The starting design was a 64-residue minibinder of three helices, set against an anti-sigma regulatory factor (a Ser/Thr protein kinase) from Marinobacterium.

Starting design: MSDEEIDKYIDDFAEFLFRKGLMSATFLRLYKLFKANEGDKEKRKRLKKQLLKLIRAIAEVLFN

Target: MSDLSLSRGAERSLQIANRHSEIPRMSLWLEQALSDMGVPSAVRFKFDLSANEAVTNIIDYAFSDERGHQIDLQLTLAGGELSLEIIDDGRAFNPLEFEAEPIPVRLEDATPGGLGVKLIRHYMDRCDYRRKDDVNHLVLVCGL

Predicted structure:
Amino acid sequence: MSDLSLSRGAERSLQIANRHSEIPRMSLWLEQALSDMGVPSAVRFKFDLSANEAVTNIIDYAFSDERGHQIDLQLTLAGGELSLEIIDDGRAFNPLEFEAEPIPVRLEDATPGGLGVKLIRHYMDRCDYRRKDDVNHLVLVCGL
Amino acid sequence: MSDEEIDKYIDDFAEFLFRKGLMSATFLRLYKLFKANEGDKEKRKRLKKQLLKLIRAIAEVLFN
Repeated sequence: MSDLSLSRGAERSLQIANRHSEIPRMSLWLEQALSDMGVPSAVRFKFDLSANEAVTNIIDYAFSDERGHQIDLQLTLAGGELSLEIIDDGRAFNPLEFEAEPIPVRLEDATPGGLGVKLIRHYMDRCDYRRKDDVNHLVLVCGL
Repeated sequence: MSDEEIDKYIDDFAEFLFRKGLMSATFLRLYKLFKANEGDKEKRKRLKKQLLKLIRAIAEVLFN
């Protein structure tokens, strides 16, 4: 008898600080969690790429001060569909509608342009943003 | 391709993305690490592999 509806492999969560140094920790967690869920490597790559682009934009634009903030990640596998919810308590900011800064003179001074949003929308089957009760919710979805 | 040809390809792709305003956060982060670690052969080898995989993924979006 299997308790598939109660499987621990159906949900995983992580909380990171709003700092770029937390991104490698997120990527490692995501790789391990998806691997434990039996997710194929091609799909794991799609989620890692999309999460990296989204979270980097959130860190860069959702917080206007240096106060300690958290970003919560919830990964769920249900019905052959994988969803990652990214939750932050920053200002209202939709990473799917990112507006690029002017291109600086030198590559060394470059900041992300508009490609990140294109990557997220291309590799995810569905992307949804919602602001509720002063909290941003971004959901990234990909089928197995 | 030689190591030098691969390095140039990565540099040229970075310049292309920069000039077009198409720099991704992931590519920029990995590229900066790649340029910062010229003396560490093992780290550069891993970064090069990651960058080439990312370039293929980006190219799929830009040219398909």

All structures and binding changes described here came from computation, not from laboratory measurement. Residues belong to the binder unless marked as the target's.

Helix 1 lay along the target loop spanning I103 to L115, and M23, just beyond that helix, made a backbone hydrogen bond to target G113. At the start of helix 2, S24, A25 and T26 hydrogen-bonded to target E53. Helix 3 covered a largely hydrophobic patch that included target F45, L49, L119 and Y123.

## Variant 1: D7E+R19E

In helix 1, D7 had no lasting contact with the target, and R19 only grazed target I103. The predicted affinity of D7E+R19E came out ahead of the start, making it the running best. Neither glutamate added a contact, although L22 now met target L115 and L28 met target P112. The added negative charge may have helped, but the swapped residues' contacts offered no explanation.

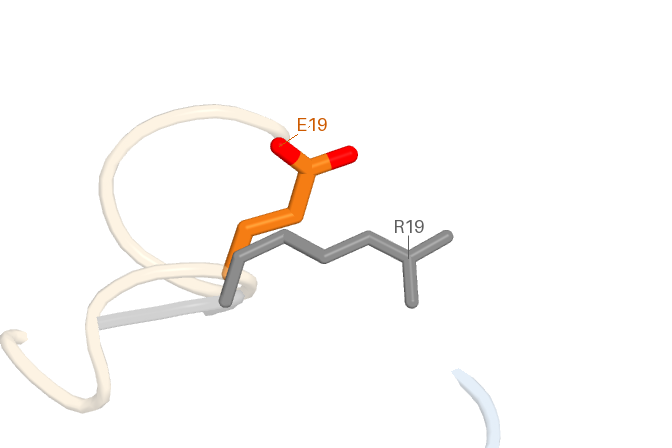
R19E, with no target residue near enough to draw; close-ups show old side chains in gray, new ones in orange and target residues in blue. In every panel, a dashed line is a polar contact in that particular model; some don't hold up in repeat predictions, and the text doesn't count them.

## Variant 2: F18I+M23I

F18, in helix 1, lay across target I103 through L107 and A110, while M23 bonded to target G113. Modeling suggested that, upon F18I+M23I, the binder retained its affinity, and the running best stood. I18 lost steady contact, and I23 lost the backbone bond. The contacts did not explain why this cost so little.

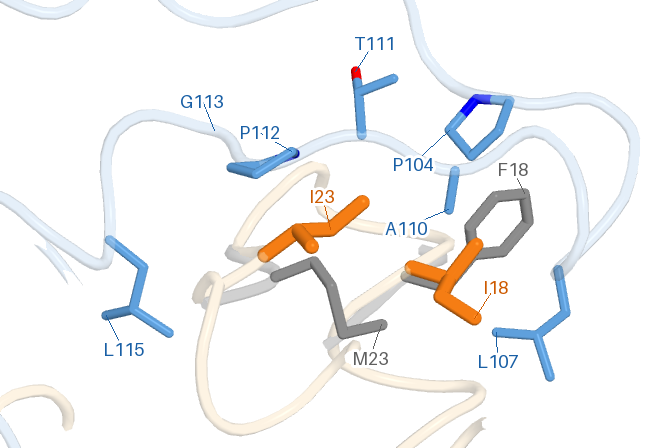
F18I+M23I beside target P104, L107, A110 through G113, and L115.

## Variant 3: F18V+L54V

F18 spread over the target loop, and L54 in helix 3 rested on target L49. The F18V+L54V variant was predicted to bind better and became the running best. V18 touched target V105 and L107, V54 met target F45, and L22 and M23 gained contact with target G114 and T111, respectively. Smaller side chains may have let the loops settle together, though neither swap was tested alone.

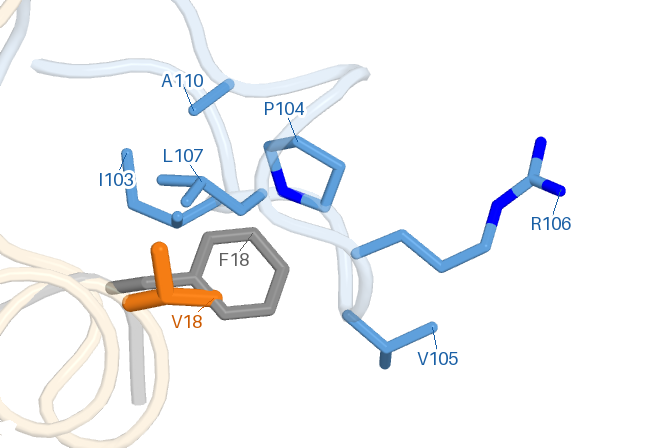
F18V beside target I103 through L107 and A110.

## Variant 4: R29T

R29, in helix 2, leaned on target I23 and hydrogen-bonded to target N52. Computed against the running best, R29T was negative for binding. Threonine kept neither interaction, probably because it was too short to reach that surface.

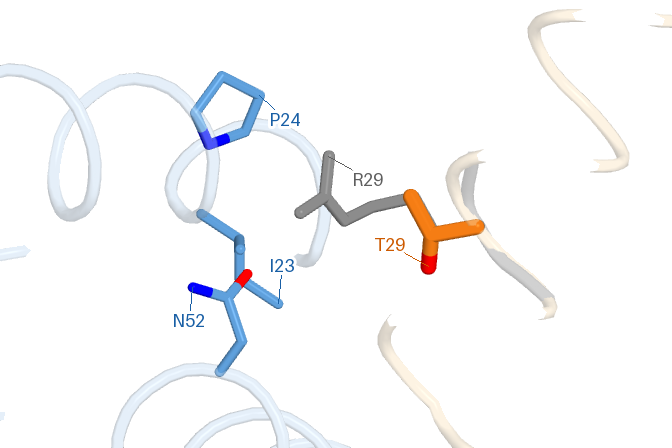
R29T with target I23, P24 and N52.

## Variant 5: R29W+K32H

R29 spanned target I23 and N52, while K32, a turn further along, brushed target A110. The predicted affinity of R29W+K32H came out even with the running best, which was kept. H32 made no steady contact, and W29 lay against target P24. Its broad ring may have compensated for the lost arginine interactions.

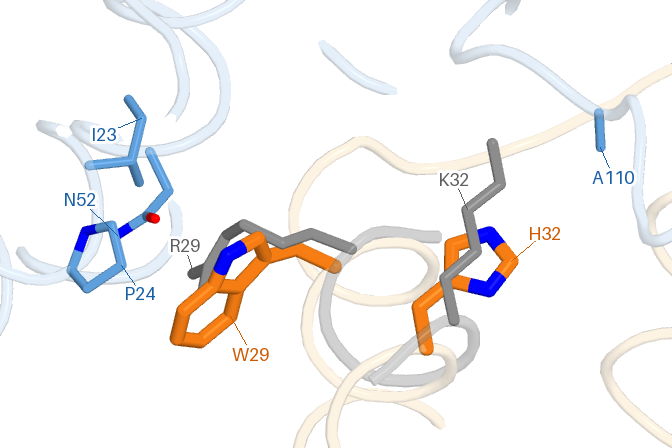
R29W+K32H with target I23, P24, N52 and A110.

## Variant 6: M23F+A57I

Besides its backbone bond, M23 touched target T111 and P112. In helix 3, A57 sat against target F45 and Y123, hydrogen-bonding to the latter through its backbone. Modeling suggested that, upon M23F+A57I, the binder lost a great deal of affinity. F23 kept its bond but shifted to target P104, L107 and A110, while I57 reached target L49 and lost its own bond. Extra bulk at either site could have disturbed the fit.

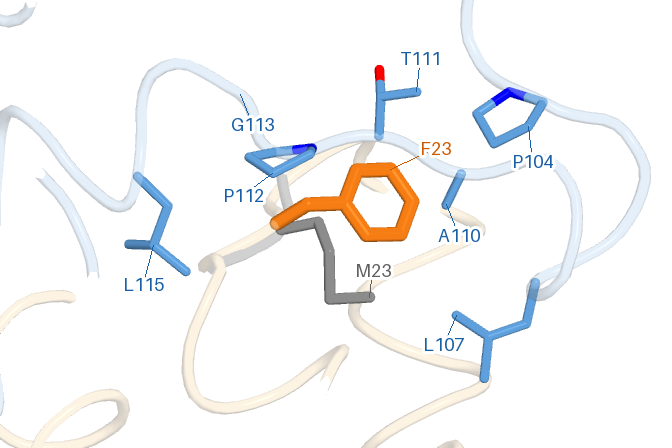
M23F among target P104, L107, A110 through G113, and L115.

## Variant 7: L28A+R29L

In helix 2, L28 covered target A110, T111 and P112, and R29 reached target I23 and N52. The L28A+R29L variant was predicted to bind worse than the running best. A28 fell out of contact, and L29 touched target I23 without the hydrogen bond. Either loss plausibly contributed.

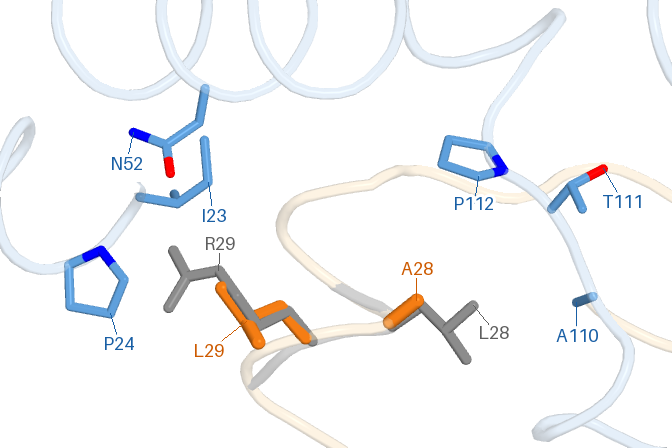
L28A+R29L with target I23, P24, N52 and A110 through P112.

## Variant 8: G21D+R29Y

Loop residue G21 skimmed target I103 and G113, while R29 held target I23 and N52. Against the running best, the computed effect of G21D+R29Y on binding was negative. D21 pressed on target I103, and Y29 moved to target P24. Carboxylate beside a hydrophobic side chain, lost glycine flexibility or a ring smaller than tryptophan's could each have been responsible.

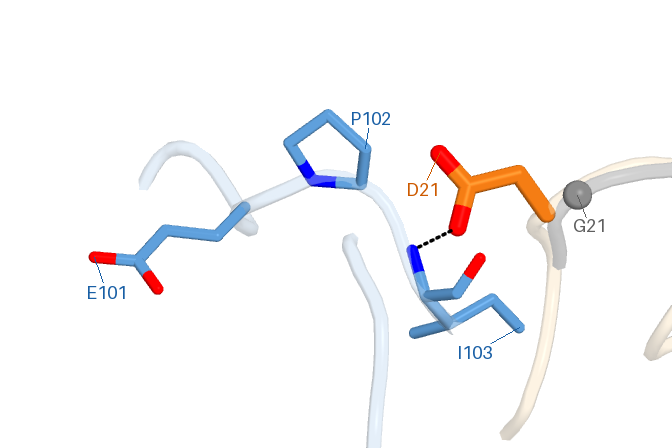
G21D beside target E101, P102 and I103.

## Variant 9: A25L+L28M

A25 nestled against target T56 and P112, with its backbone bonded to target E53, and L28 covered target A110 through P112. The predicted affinity of A25L+L28M came out far behind the running best. L25 kept alanine's partners, but M28 retained only target A110, and L17, V18 and L22 lost contacts with the target loop. Leucine may have wedged the surfaces apart, although the methionine's share could not be separated.

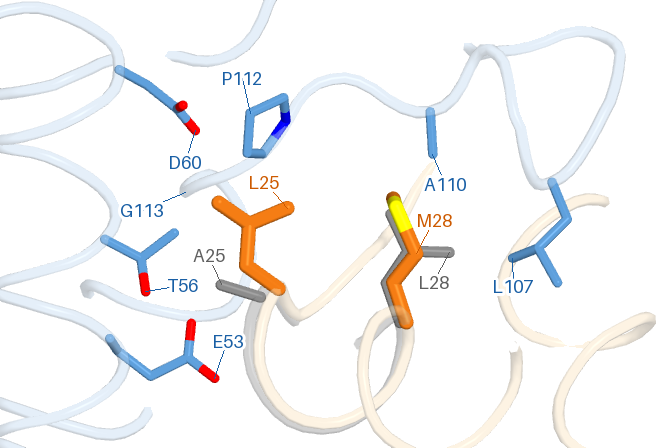
A25L+L28M with target E53, T56, A110, P112 and their neighbors.

## Variant 10: A25S+E60K

A25 sat by target E53, T56 and P112, and E60 in helix 3 hydrogen-bonded to target Y123. Modeling suggested that affinity held steady upon A25S+E60K, so the running best stayed. The small S25 added a hydrogen bond to target E53, whereas K60 only grazed target H122 and Y123. The swaps may have offset each other, or both may have mattered little.

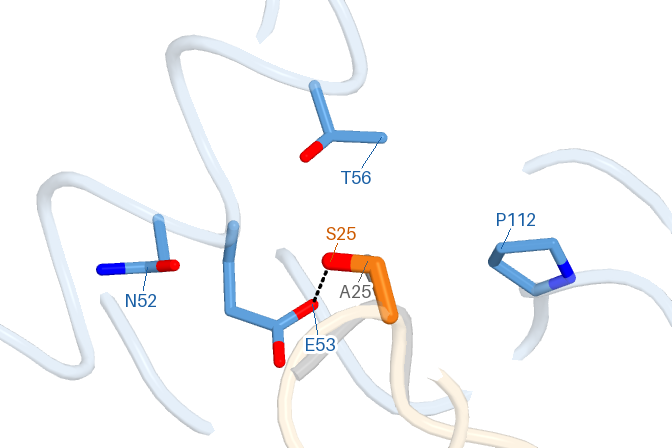
A25S with target N52, E53, T56 and P112.

## Variant 11: L17R

L17, in helix 1, rested on target L115. The L17R variant was expected to bind worse than the running best. Arginine scarcely reached that leucine, L62 also lost contact with it, and M23 slipped off target T111 and P112. A charged group probably suited this hydrophobic cluster poorly.

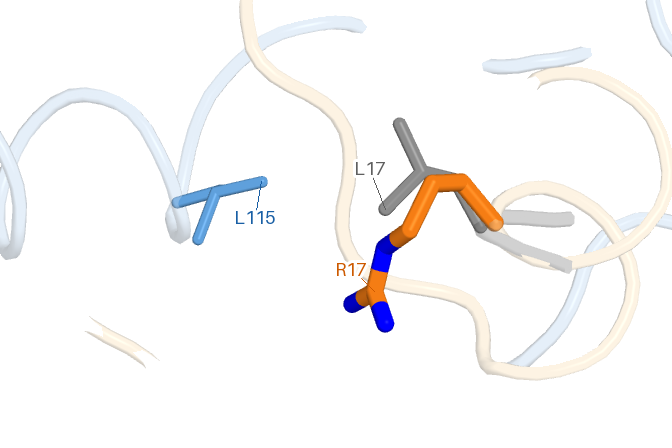
L17R beside target L115.

## Variant 12: I58L

I58, in helix 3, lay against target L115 and L119. Computed against the running best, I58L was unfavorable for binding. Leucine kept both partners, but L17 and L22 lost their hold on target L115. Since the two side chains are isomers, branching and shape probably mattered more than hydrophobicity.

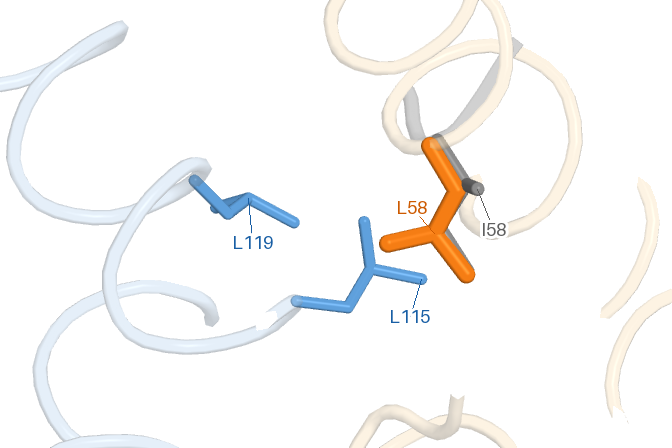
I58L against target L115 and L119.

## Variant 13: A25V

The methyl group of A25 fitted beside target T56 and P112. The predicted affinity of A25V came out behind the running best. Valine kept those contacts and the backbone bond, and also pressed on target E53, but R29 lost touch with target I23. This single swap suggested that there was little spare room at position 25.

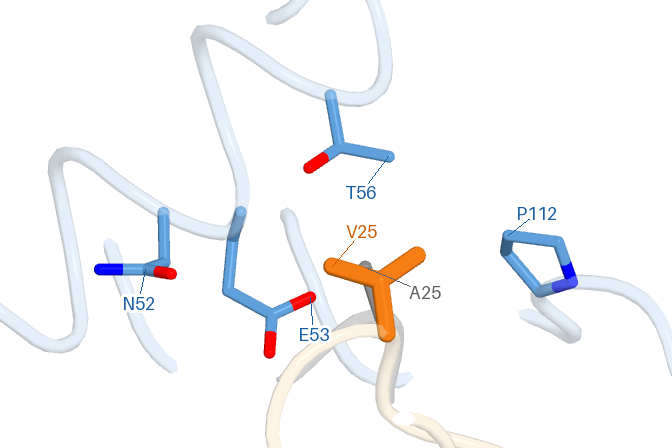
A25V with target N52, E53, T56 and P112.

## Variant 14: L22W+A25W

Loop residue L22 touched target G114 and L115, and A25 occupied its niche by target T56 and P112. Modeling suggested that, upon L22W+A25W, the binder lost affinity. W25 added a hydrogen bond to target N57, but W22 made only glancing contact, and M23 and L28 lost target T111. The large rings may have pushed the loops out of register.

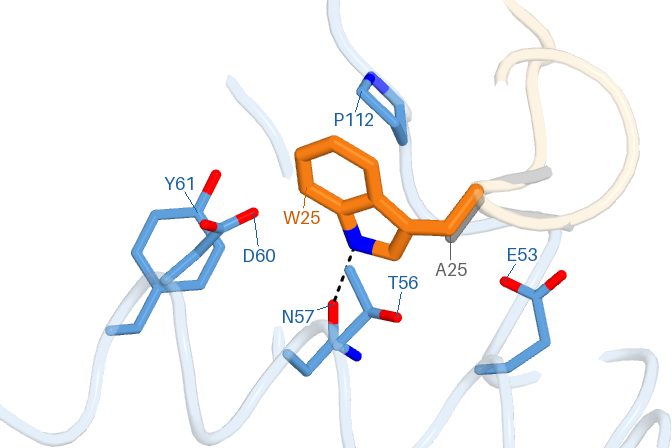
A25W among target E53, T56, N57, D60, Y61 and P112.

## Variant 15: E60V

E60, near the end of helix 3, hydrogen-bonded to target Y123. The E60V variant was predicted to bind better and became the running best. Valine gave up that bond and settled against target H122, while A25 gained close contact with target E53. Nonpolar contact with the histidine ring was apparently worth more than a hydrogen bond for which water could compete.

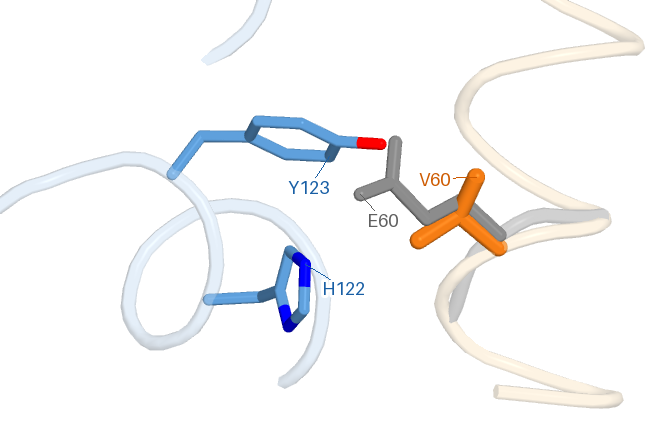
E60V beside target H122 and Y123.

## Variant 16: L22Y+M23Y

L22 lay on target G114 and L115, while M23 touched target T111 and P112 and bonded to target G113. Against the new running best, the computed effect of L22Y+M23Y on binding was negative. Both tyrosines merely brushed the target, the backbone bond disappeared, and L28 lost target A110 and T111. Together, the rings seemed too bulky for the close pairing of the loops.

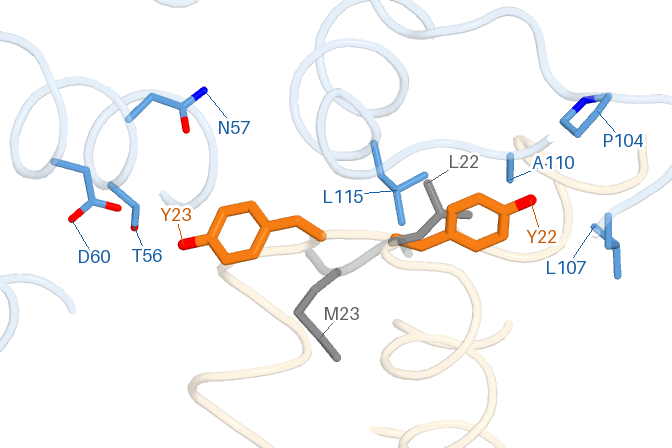
L22Y+M23Y, with the old binder laid onto the new pose, near target T56, N57, D60, P104, L107, A110 and L115.

## The resulting design

The overall best was variant 15, carrying D7E+F18V+R19E+L54V+E60V. It was predicted to bind far better than the start.

Final design: MSDEEIEKYIDDFAEFLVEKGLMSATFLRLYKLFKANEGDKEKRKRLKKQLLKVIRAIAVVLFN

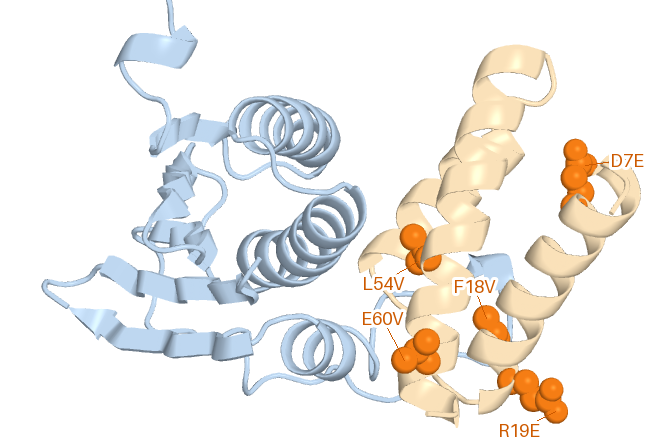
The final complex, with the target in pale blue, the binder in pale orange and side chains that differ from the start as orange spheres.

The predictions favored a polar anchor flanked by closely fitted hydrophobic side chains. S24, A25 and T26 supplied the anchor at target E53, with a small residue preferred at position 25. L17, L22, I58 and L62 gathered around target L115, while M23 and L28 held the adjoining target loop. Position 29 appeared to need reach, which arginine provided and tryptophan could match in a paired swap. Compact valines suited position 60 and, tested together, positions 18 and 54.

The predictions argued against enlarging A25 beyond serine, putting arginine at 17, shortening R29 to threonine or changing the branching of I58. Aromatic rings at 22 or 23, replacements for L28 and extra bulk at 57 also looked unfavorable, though that evidence came only from paired swaps.